# Mutations in a minibinder against a VapC family toxin

The target was a VapC family toxin of a type II toxin-antitoxin system from Endozoicomonadaceae.

Target sequence: MAQRRASMMANKGIKAAVIDTMVFAYGLLNETDFAEDSLTTIARTETIHVPDSIRAELTNVLWQWITQKSISVQTGLDVLQDASTLFSRVHPTEHYWREALILACEDKHPAYDTLFIAVAKGQNIPLVTYDKKLLKKYPDIAIRPDVYIRTL

Starting binder sequence: SRELRELVRARREAAREAARRGATEEVLRIYQSLALRFLRFLGKDDSPEGRRLLRELIRIRRKIARDKKRSPRENIEELHRIFGEVIREFARR

The predicted pose of the binder on its target:
């Protein structure tokens, strides 16, 4: 039921969505089983919205994978460069950080994640994410990439 | 369209770099970046042909990432070919 509502939001005219950090990480690295759905999400979302904090989050994800020797430093730098070409609308954190804090306190969820929800709510568009907690807590907003793709 | 013309120019420029510098990892990186622009262009199309080309390009990128034994030349040639297929398909419209 909730996934249907988020799916209906995704079908409104020009395809716009907030896309979370892991979708970029999986889509741009191409090595995981999530790569196809992630890259399809990126390709078929005409207007990609992100909070500006995504740059720090993506950098941290890549650093962890480099430290684990899953990827090279050069691969990480390539992903950062590629990601920077894909953002359509970058939202300053200060536009939404008050709402993000309120959500984080009410739902006992990290504010880094609720910032994405706050942008999606403010723009009246879905958040495309693999995060199971966000999908459960915000079923009217959050949608998994494979479900989102079927709405396109 | 304007977007298609820009992609035609970008493919031509990438080919010039390949001719000048050879089939290096650096030139492959140029082709990989261009592939993202083609993916975004294809993503806007709802036709069966556009969707098929989108899936094929995604598959090619994943193959390049997973198969470390493929040469940069093989990877560049495959990307160049699929870019041409996209251009031809959309030029007919």
């Amino acid at each position: 039921m909730a996934q249907r509502r988020a799916s209906m939001m995704a079908n409104k005219g020009i395809k716009a969505a907030v896309i979370d950090t892991m979708v970029f990480a999986y889509g741009l690295l191409n090595e995981t089983d999530f790569a196809e759905d992630s890259l399809t999400t990126i390709a078929r979302t005409e207007t990609i919205h992100v909070p500006d904090s995504i740059r720090a989050e993506l950098t941290n994800v890549l650093w962890q994978w480099i430290t684990q020797k899953s990827i090279s430093v050069q691969t990480g730098l390539d992903v950062l460069q590629d990601a920077s070409t894909l953002f359509s609308r970058v939202h300053p954190t200060e536009h939404y950080w008050r709402e993000a804090l309120i959500l984080a306190c009410e739902d006992k969820h990290p504010a880094y994640d609720t910032l994405f929800i706050a942008v999606a709510k403010g723009q009246n568009i879905p958040l495309v994410t693999y995060d199971k907690k966000l999908l459960k807590k915000y079923p009217d907003i959050a949608i998994r990439p494979d479900v989102y793709i079927r709405t396109l | 369209s304007r977007e298609l013309r820009e992609l035609v120019r970008a493919r031509r420029e990438a080919a010039r770099e390949a001719a000048r510098r050879g089939a290096t990892e650096e030139v492959l990186r140029i082709y990989q970046s261009l592939a993202l622009r083609f993916l975004r262009f294809l993503g806007k199309d709802d036709s069966p042909e556009g969707r098929r080309l989108l899936r094929e390009l995604i598959r090619i990128r994943r193959k390049i990432a997973r198969d470390k034994k493929r040469s940069p030349r093989e990877n560049i040639e495959e990307l160049h070919r699929i870019f041409g297929e996209v251009i031809r398909e959309f030029a007919r419209r």

All structures were computed, and effects on binding were judged from those predictions rather than measured.

1. R51H replaced an arginine in binder helix 3 that lay near the like-charged target Arg44. The mutation was predicted to be neutral, and the parent sequence was retained. Histidine made only marginal contact with Arg44. Removing a positive charge here brought no clear gain, suggesting that any repulsion was minor.

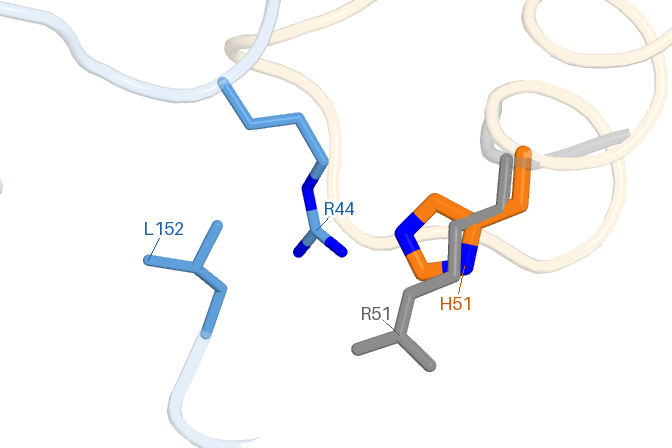
R51H near target Arg44 and Leu152, with the old side chain in gray, the new one in orange and target residues in blue. In every panel, a dashed line is a polar contact in that particular model; the text follows the consensus of the predictions, so the two can differ.

2. A65E changed a helix 3 alanine that rested against target Asn30. It was predicted to weaken binding greatly and was discarded. The variant had no reliable docking arrangement, so its contacts could not be read. A long, charged side chain may not fit where a methyl group met the target's loop.

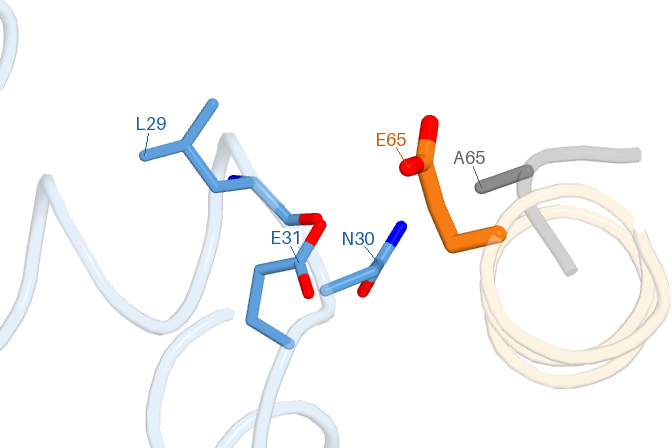
A65E with target Leu29, Asn30 and Glu31.

3. R62Y replaced a helix 3 arginine that hydrogen-bonded to the backbone of target Thr32 and formed a salt bridge with Asp33. The predicted effect was strongly deleterious. Tyrosine lay against target Ala35 and Glu36 instead, while binder Arg66 and Lys68 lost their bonds to target Glu31, and binder Arg29 its packing against target Asp78. The ring probably could not replace arginine's polar hold on this acidic loop.

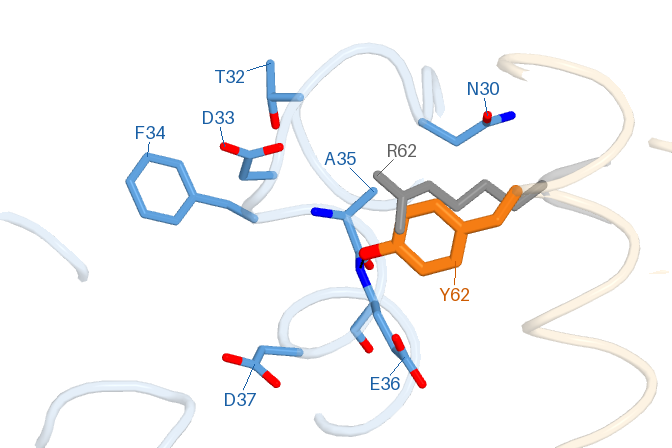
R62Y beside the target stretch from Thr32 to Asp37.

4. L39N altered a helix 2 leucine that only grazed target Leu39 and Ala43. Binding was predicted to weaken sharply, and the parent sequence stayed. No dependable binding geometry emerged. Although the leucine's contacts were light, a polar amide may be costly to bury beside these nonpolar side chains.

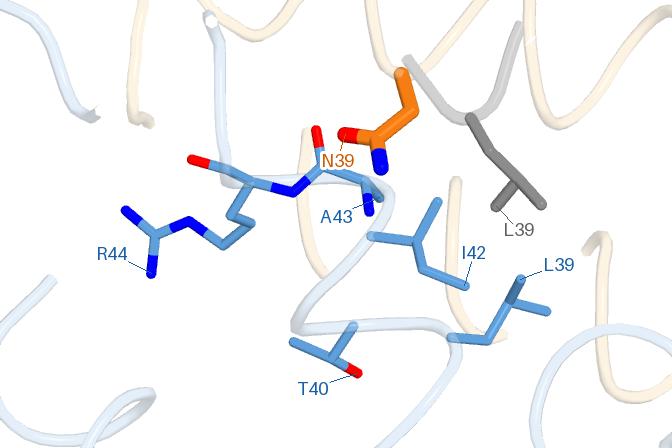
L39N laid onto the parent's pose, with target Leu39, Ile42 and Ala43.

5. L42I changed a helix 2 leucine that had no consistent contact with the target. The mutation was predicted to be beneficial and entered the parent sequence. Isoleucine made no consistent contact either, and the salt bridge from binder Arg62 to target Asp33 disappeared. The contacts did not explain the gain, though altered packing within the binder was one possibility.

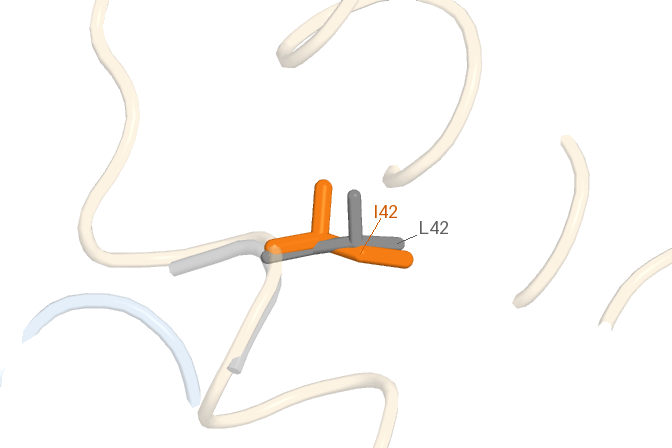
L42I, with no target residue close enough to be drawn.

6. L39V shortened binder Leu39, which in the new parent sequence packed against target Leu39. This was predicted to weaken binding and was not kept. Valine touched target Leu39 and Ala43, and binder Arg62 gained salt bridges to target Asp33 and Glu36. However, binder Arg29 lost its salt bridge to target Asp82, and binder Arg40 its contact with target Ile48. The shorter side chain may have seated the helix differently, so nonpolar character alone seemed insufficient.

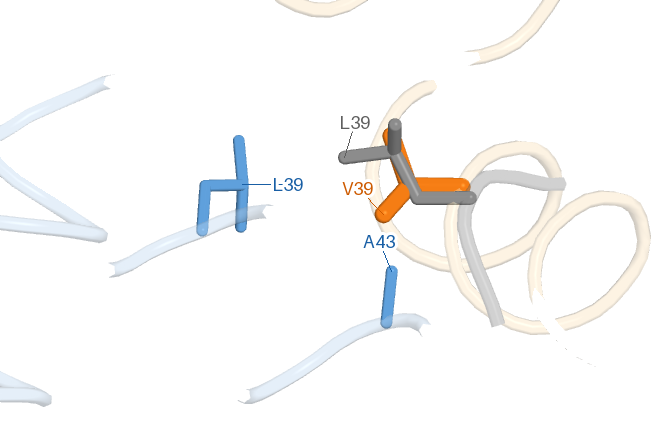
L39V with target Leu39 and Ala43.

7. R61T replaced a helix 3 arginine that lightly brushed target Leu28, Asn30 and Leu39. The variant was predicted to bind much more weakly. Threonine hydrogen-bonded to Asn30, but the binder shifted, with its Ser33 bonding to target Asp82 and its Leu36 meeting target Leu86. The long arginine may have helped set the original orientation, a role for which the new contacts did not compensate.

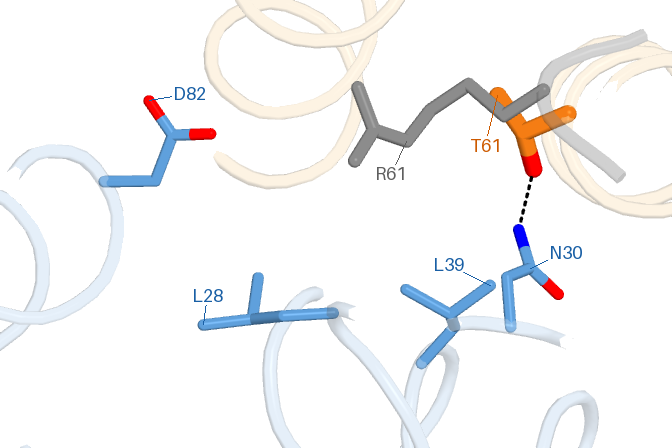
R61T with target Leu28, Asn30, Leu39 and Asp82.

8. R40T changed a helix 2 arginine that hydrogen-bonded to the backbone of target Ile42, Thr45 and Glu46 and packed against Ile42, Ile48 and Leu86. It was predicted to be highly deleterious. Threonine scarcely reached target Ala43 and Leu86. Binder Arg29 also lost its packing on target Asp78 and its salt bridge to Asp82, although it gained contact with Gln74 and binder Arg62 regained target Asp33. Threonine was probably too short to reach the backbone carbonyls where the target helix ended.

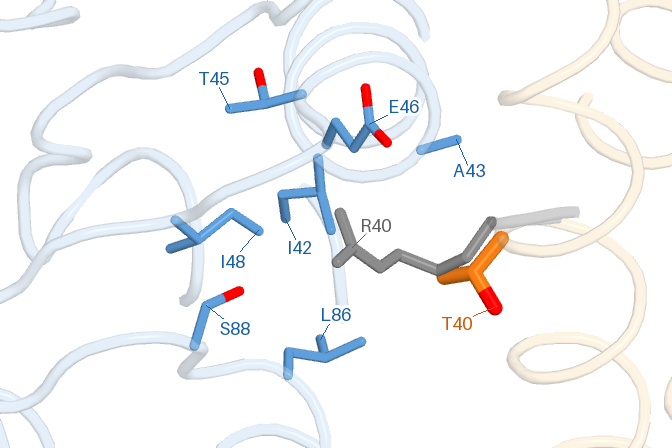
R40T with target Ile42, Ala43, Thr45, Glu46, Ile48 and Leu86.

9. L39K put lysine in place of the binder leucine that contacted target Leu39. A large loss of binding was predicted, so leucine remained. The variant could not be placed on the target with confidence. As with asparagine, a polar group was probably unwelcome on this nonpolar patch, and lysine added a charge.

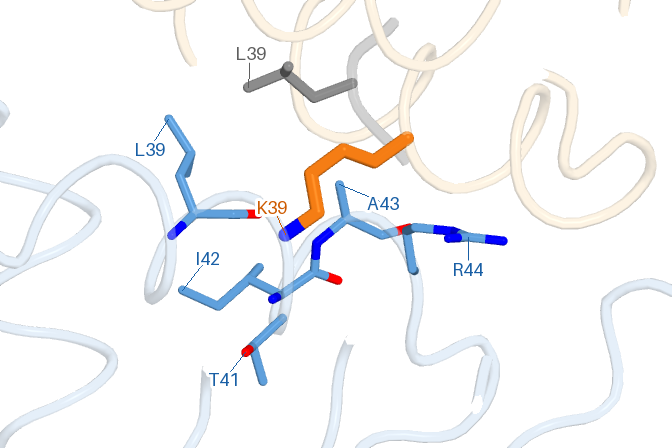
L39K laid onto the parent's pose, with target Leu39, Ile42, Ala43 and Arg44.

10. R40Q again replaced the arginine that bonded to the backbone of target Ile42, Thr45 and Glu46. The prediction was deleterious, though less so than for threonine. Glutamine kept the packing against target Leu86 but made none of the backbone hydrogen bonds. Its intermediate length probably preserved some packing, while it lacked arginine's reach and positive charge.

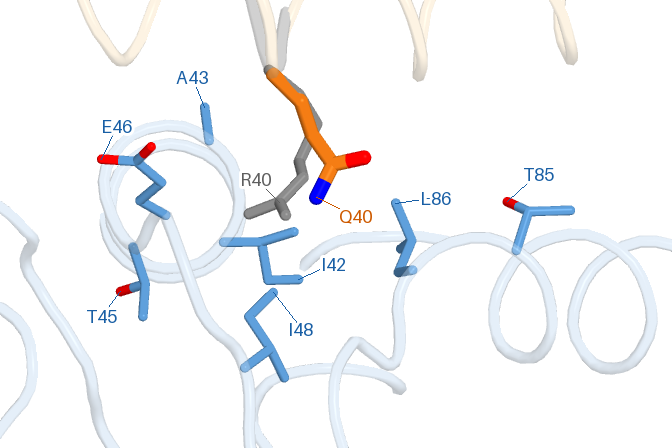
R40Q with target Ile42, Thr45, Glu46, Ile48 and Leu86.

11. A35S added a hydroxyl to a helix 2 alanine with no persistent target contact. The mutation was predicted to strengthen binding, and it joined L42I in the parent sequence. Serine likewise formed no lasting contact, so the interface offered no explanation, and the effect was presumably indirect.

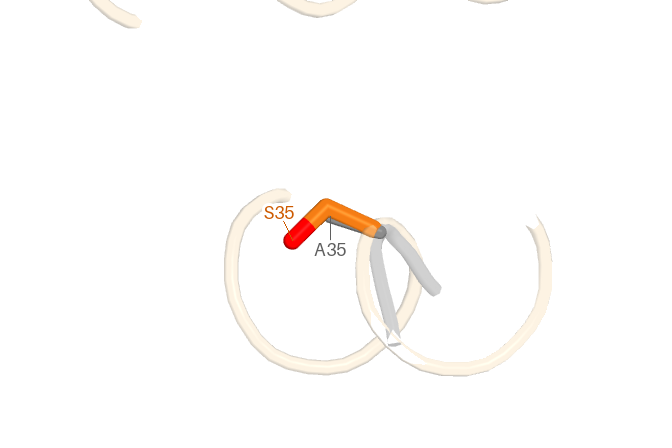
A35S, with no target residue near enough to be drawn.

12. R40K exchanged binder Arg40, with its backbone hydrogen bonds and nonpolar packing, for another basic residue. It was predicted to be neutral, and arginine stayed. Lysine bonded to the backbone of target Ile42 and Thr45 and packed against Ile42 and Leu86. Contacts with Glu46 and Ile48 lapsed, as did that between binder Ile58 and target Thr40. Taken with threonine and glutamine, this suggested that the site needed a long chain with a positive tip.

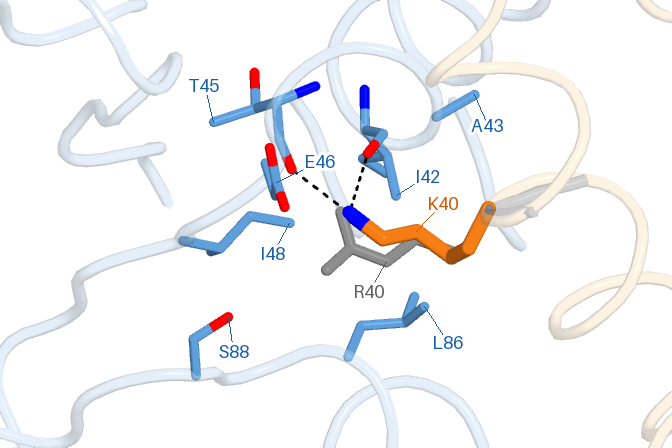
R40K with target Ile42, Thr45, Glu46, Ile48 and Leu86.

13. L36E replaced a helix 2 leucine lying against target Leu28 and Asp82. Predicted binding weakened markedly, and the mutation was dropped. No well-defined complex was obtained. Glutamate would likely have both removed nonpolar packing against Leu28 and brought a negative charge up to Asp82.

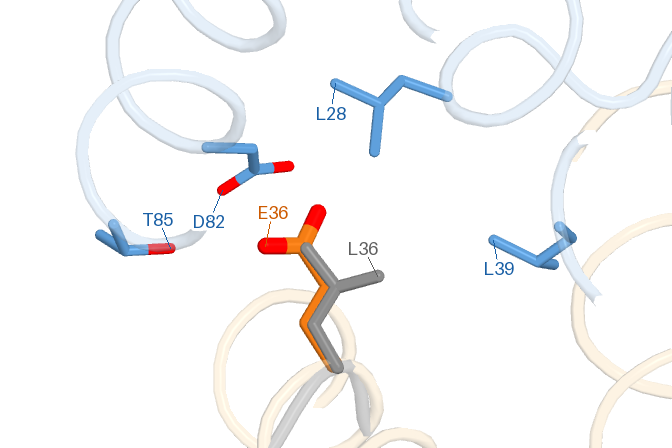
L36E laid onto the parent's pose, with target Leu28, Leu39, Asp82 and Thr85.

14. L39F enlarged binder Leu39, which by now packed against target Leu39 and Ala43. The change was predicted to be strongly deleterious. Phenylalanine touched the same residues, so the contacts alone did not account for the loss. Since valine, asparagine and lysine had also fared worse, the position probably required leucine's size and shape as well as its hydrophobicity.

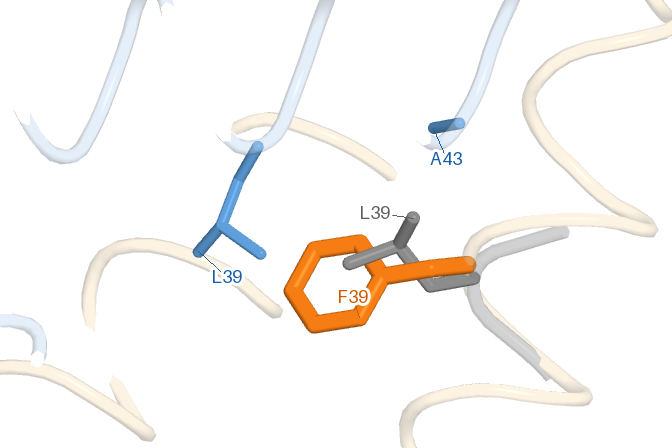
L39F with target Leu39 and Ala43.

15. R81D reversed the charge of a helix 4 residue that had no regular contact with the target. Predicted binding was essentially unchanged, and the parent sequence was kept. Aspartate also stayed clear of the target, while binder Ile58 lost contact with target Thr40. Charge this far from the interface apparently mattered little.

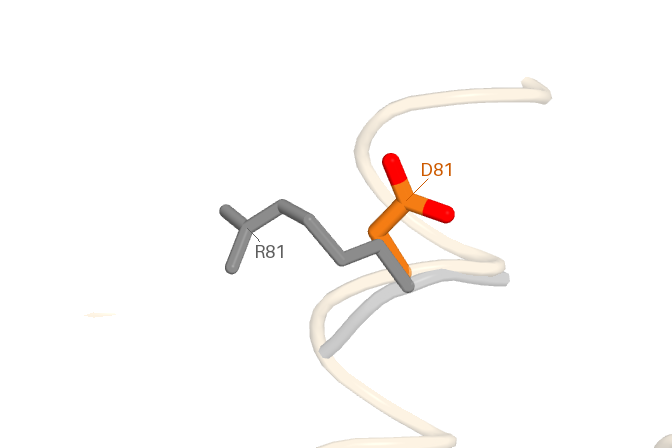
R81D, with no target residue within drawing range.

The best design overall was A35S/L42I. It had a confidently modelled interface and was predicted to bind far better than the starting design, although neither mutated residue held a consistent contact with the target.

Final binder sequence: SRELRELVRARREAAREAARRGATEEVLRIYQSLSLRFLRFIGKDDSPEGRRLLRELIRIRRKIARDKKRSPRENIEELHRIFGEVIREFARR

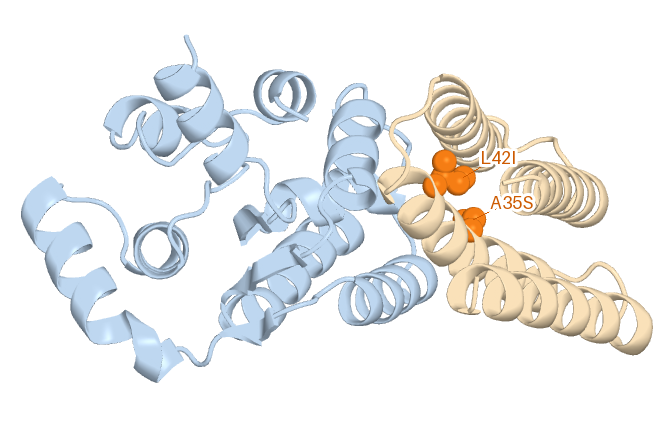
The final complex, with the target in pale blue, the binder in pale orange and the A35S/L42I side chains as orange spheres.

Against this target, the predictions favor an interface carried by binder helices 2 and 3. They favor leucine at binder position 36 against target Leu28, leucine at 39 against target Leu39 and Ala43, and arginine or lysine at 40 to reach the backbone around target Ile42 and Thr45. Along the target loop from Asn30 to Asp33, they favor arginine at binder positions 61 and 62 and a small alanine at 65, though each was compared with only one alternative. Binder Ser35 and Ile42 are preferred for reasons the contacts do not reveal.

The modelled interface also pairs binder Arg29 with target Asp78 and Asp82, binder Asp46 with target Arg44, and binder Arg66 and Lys68 with target Glu31, while binder Leu54 and Ile58 pack along the target helix from Glu36 to Arg44. None of these binder positions was varied. The predictions disfavor glutamate at binder positions 36 and 65, polar, smaller or aromatic residues at 39, shorter uncharged residues at 40, threonine at 61 and tyrosine at 62.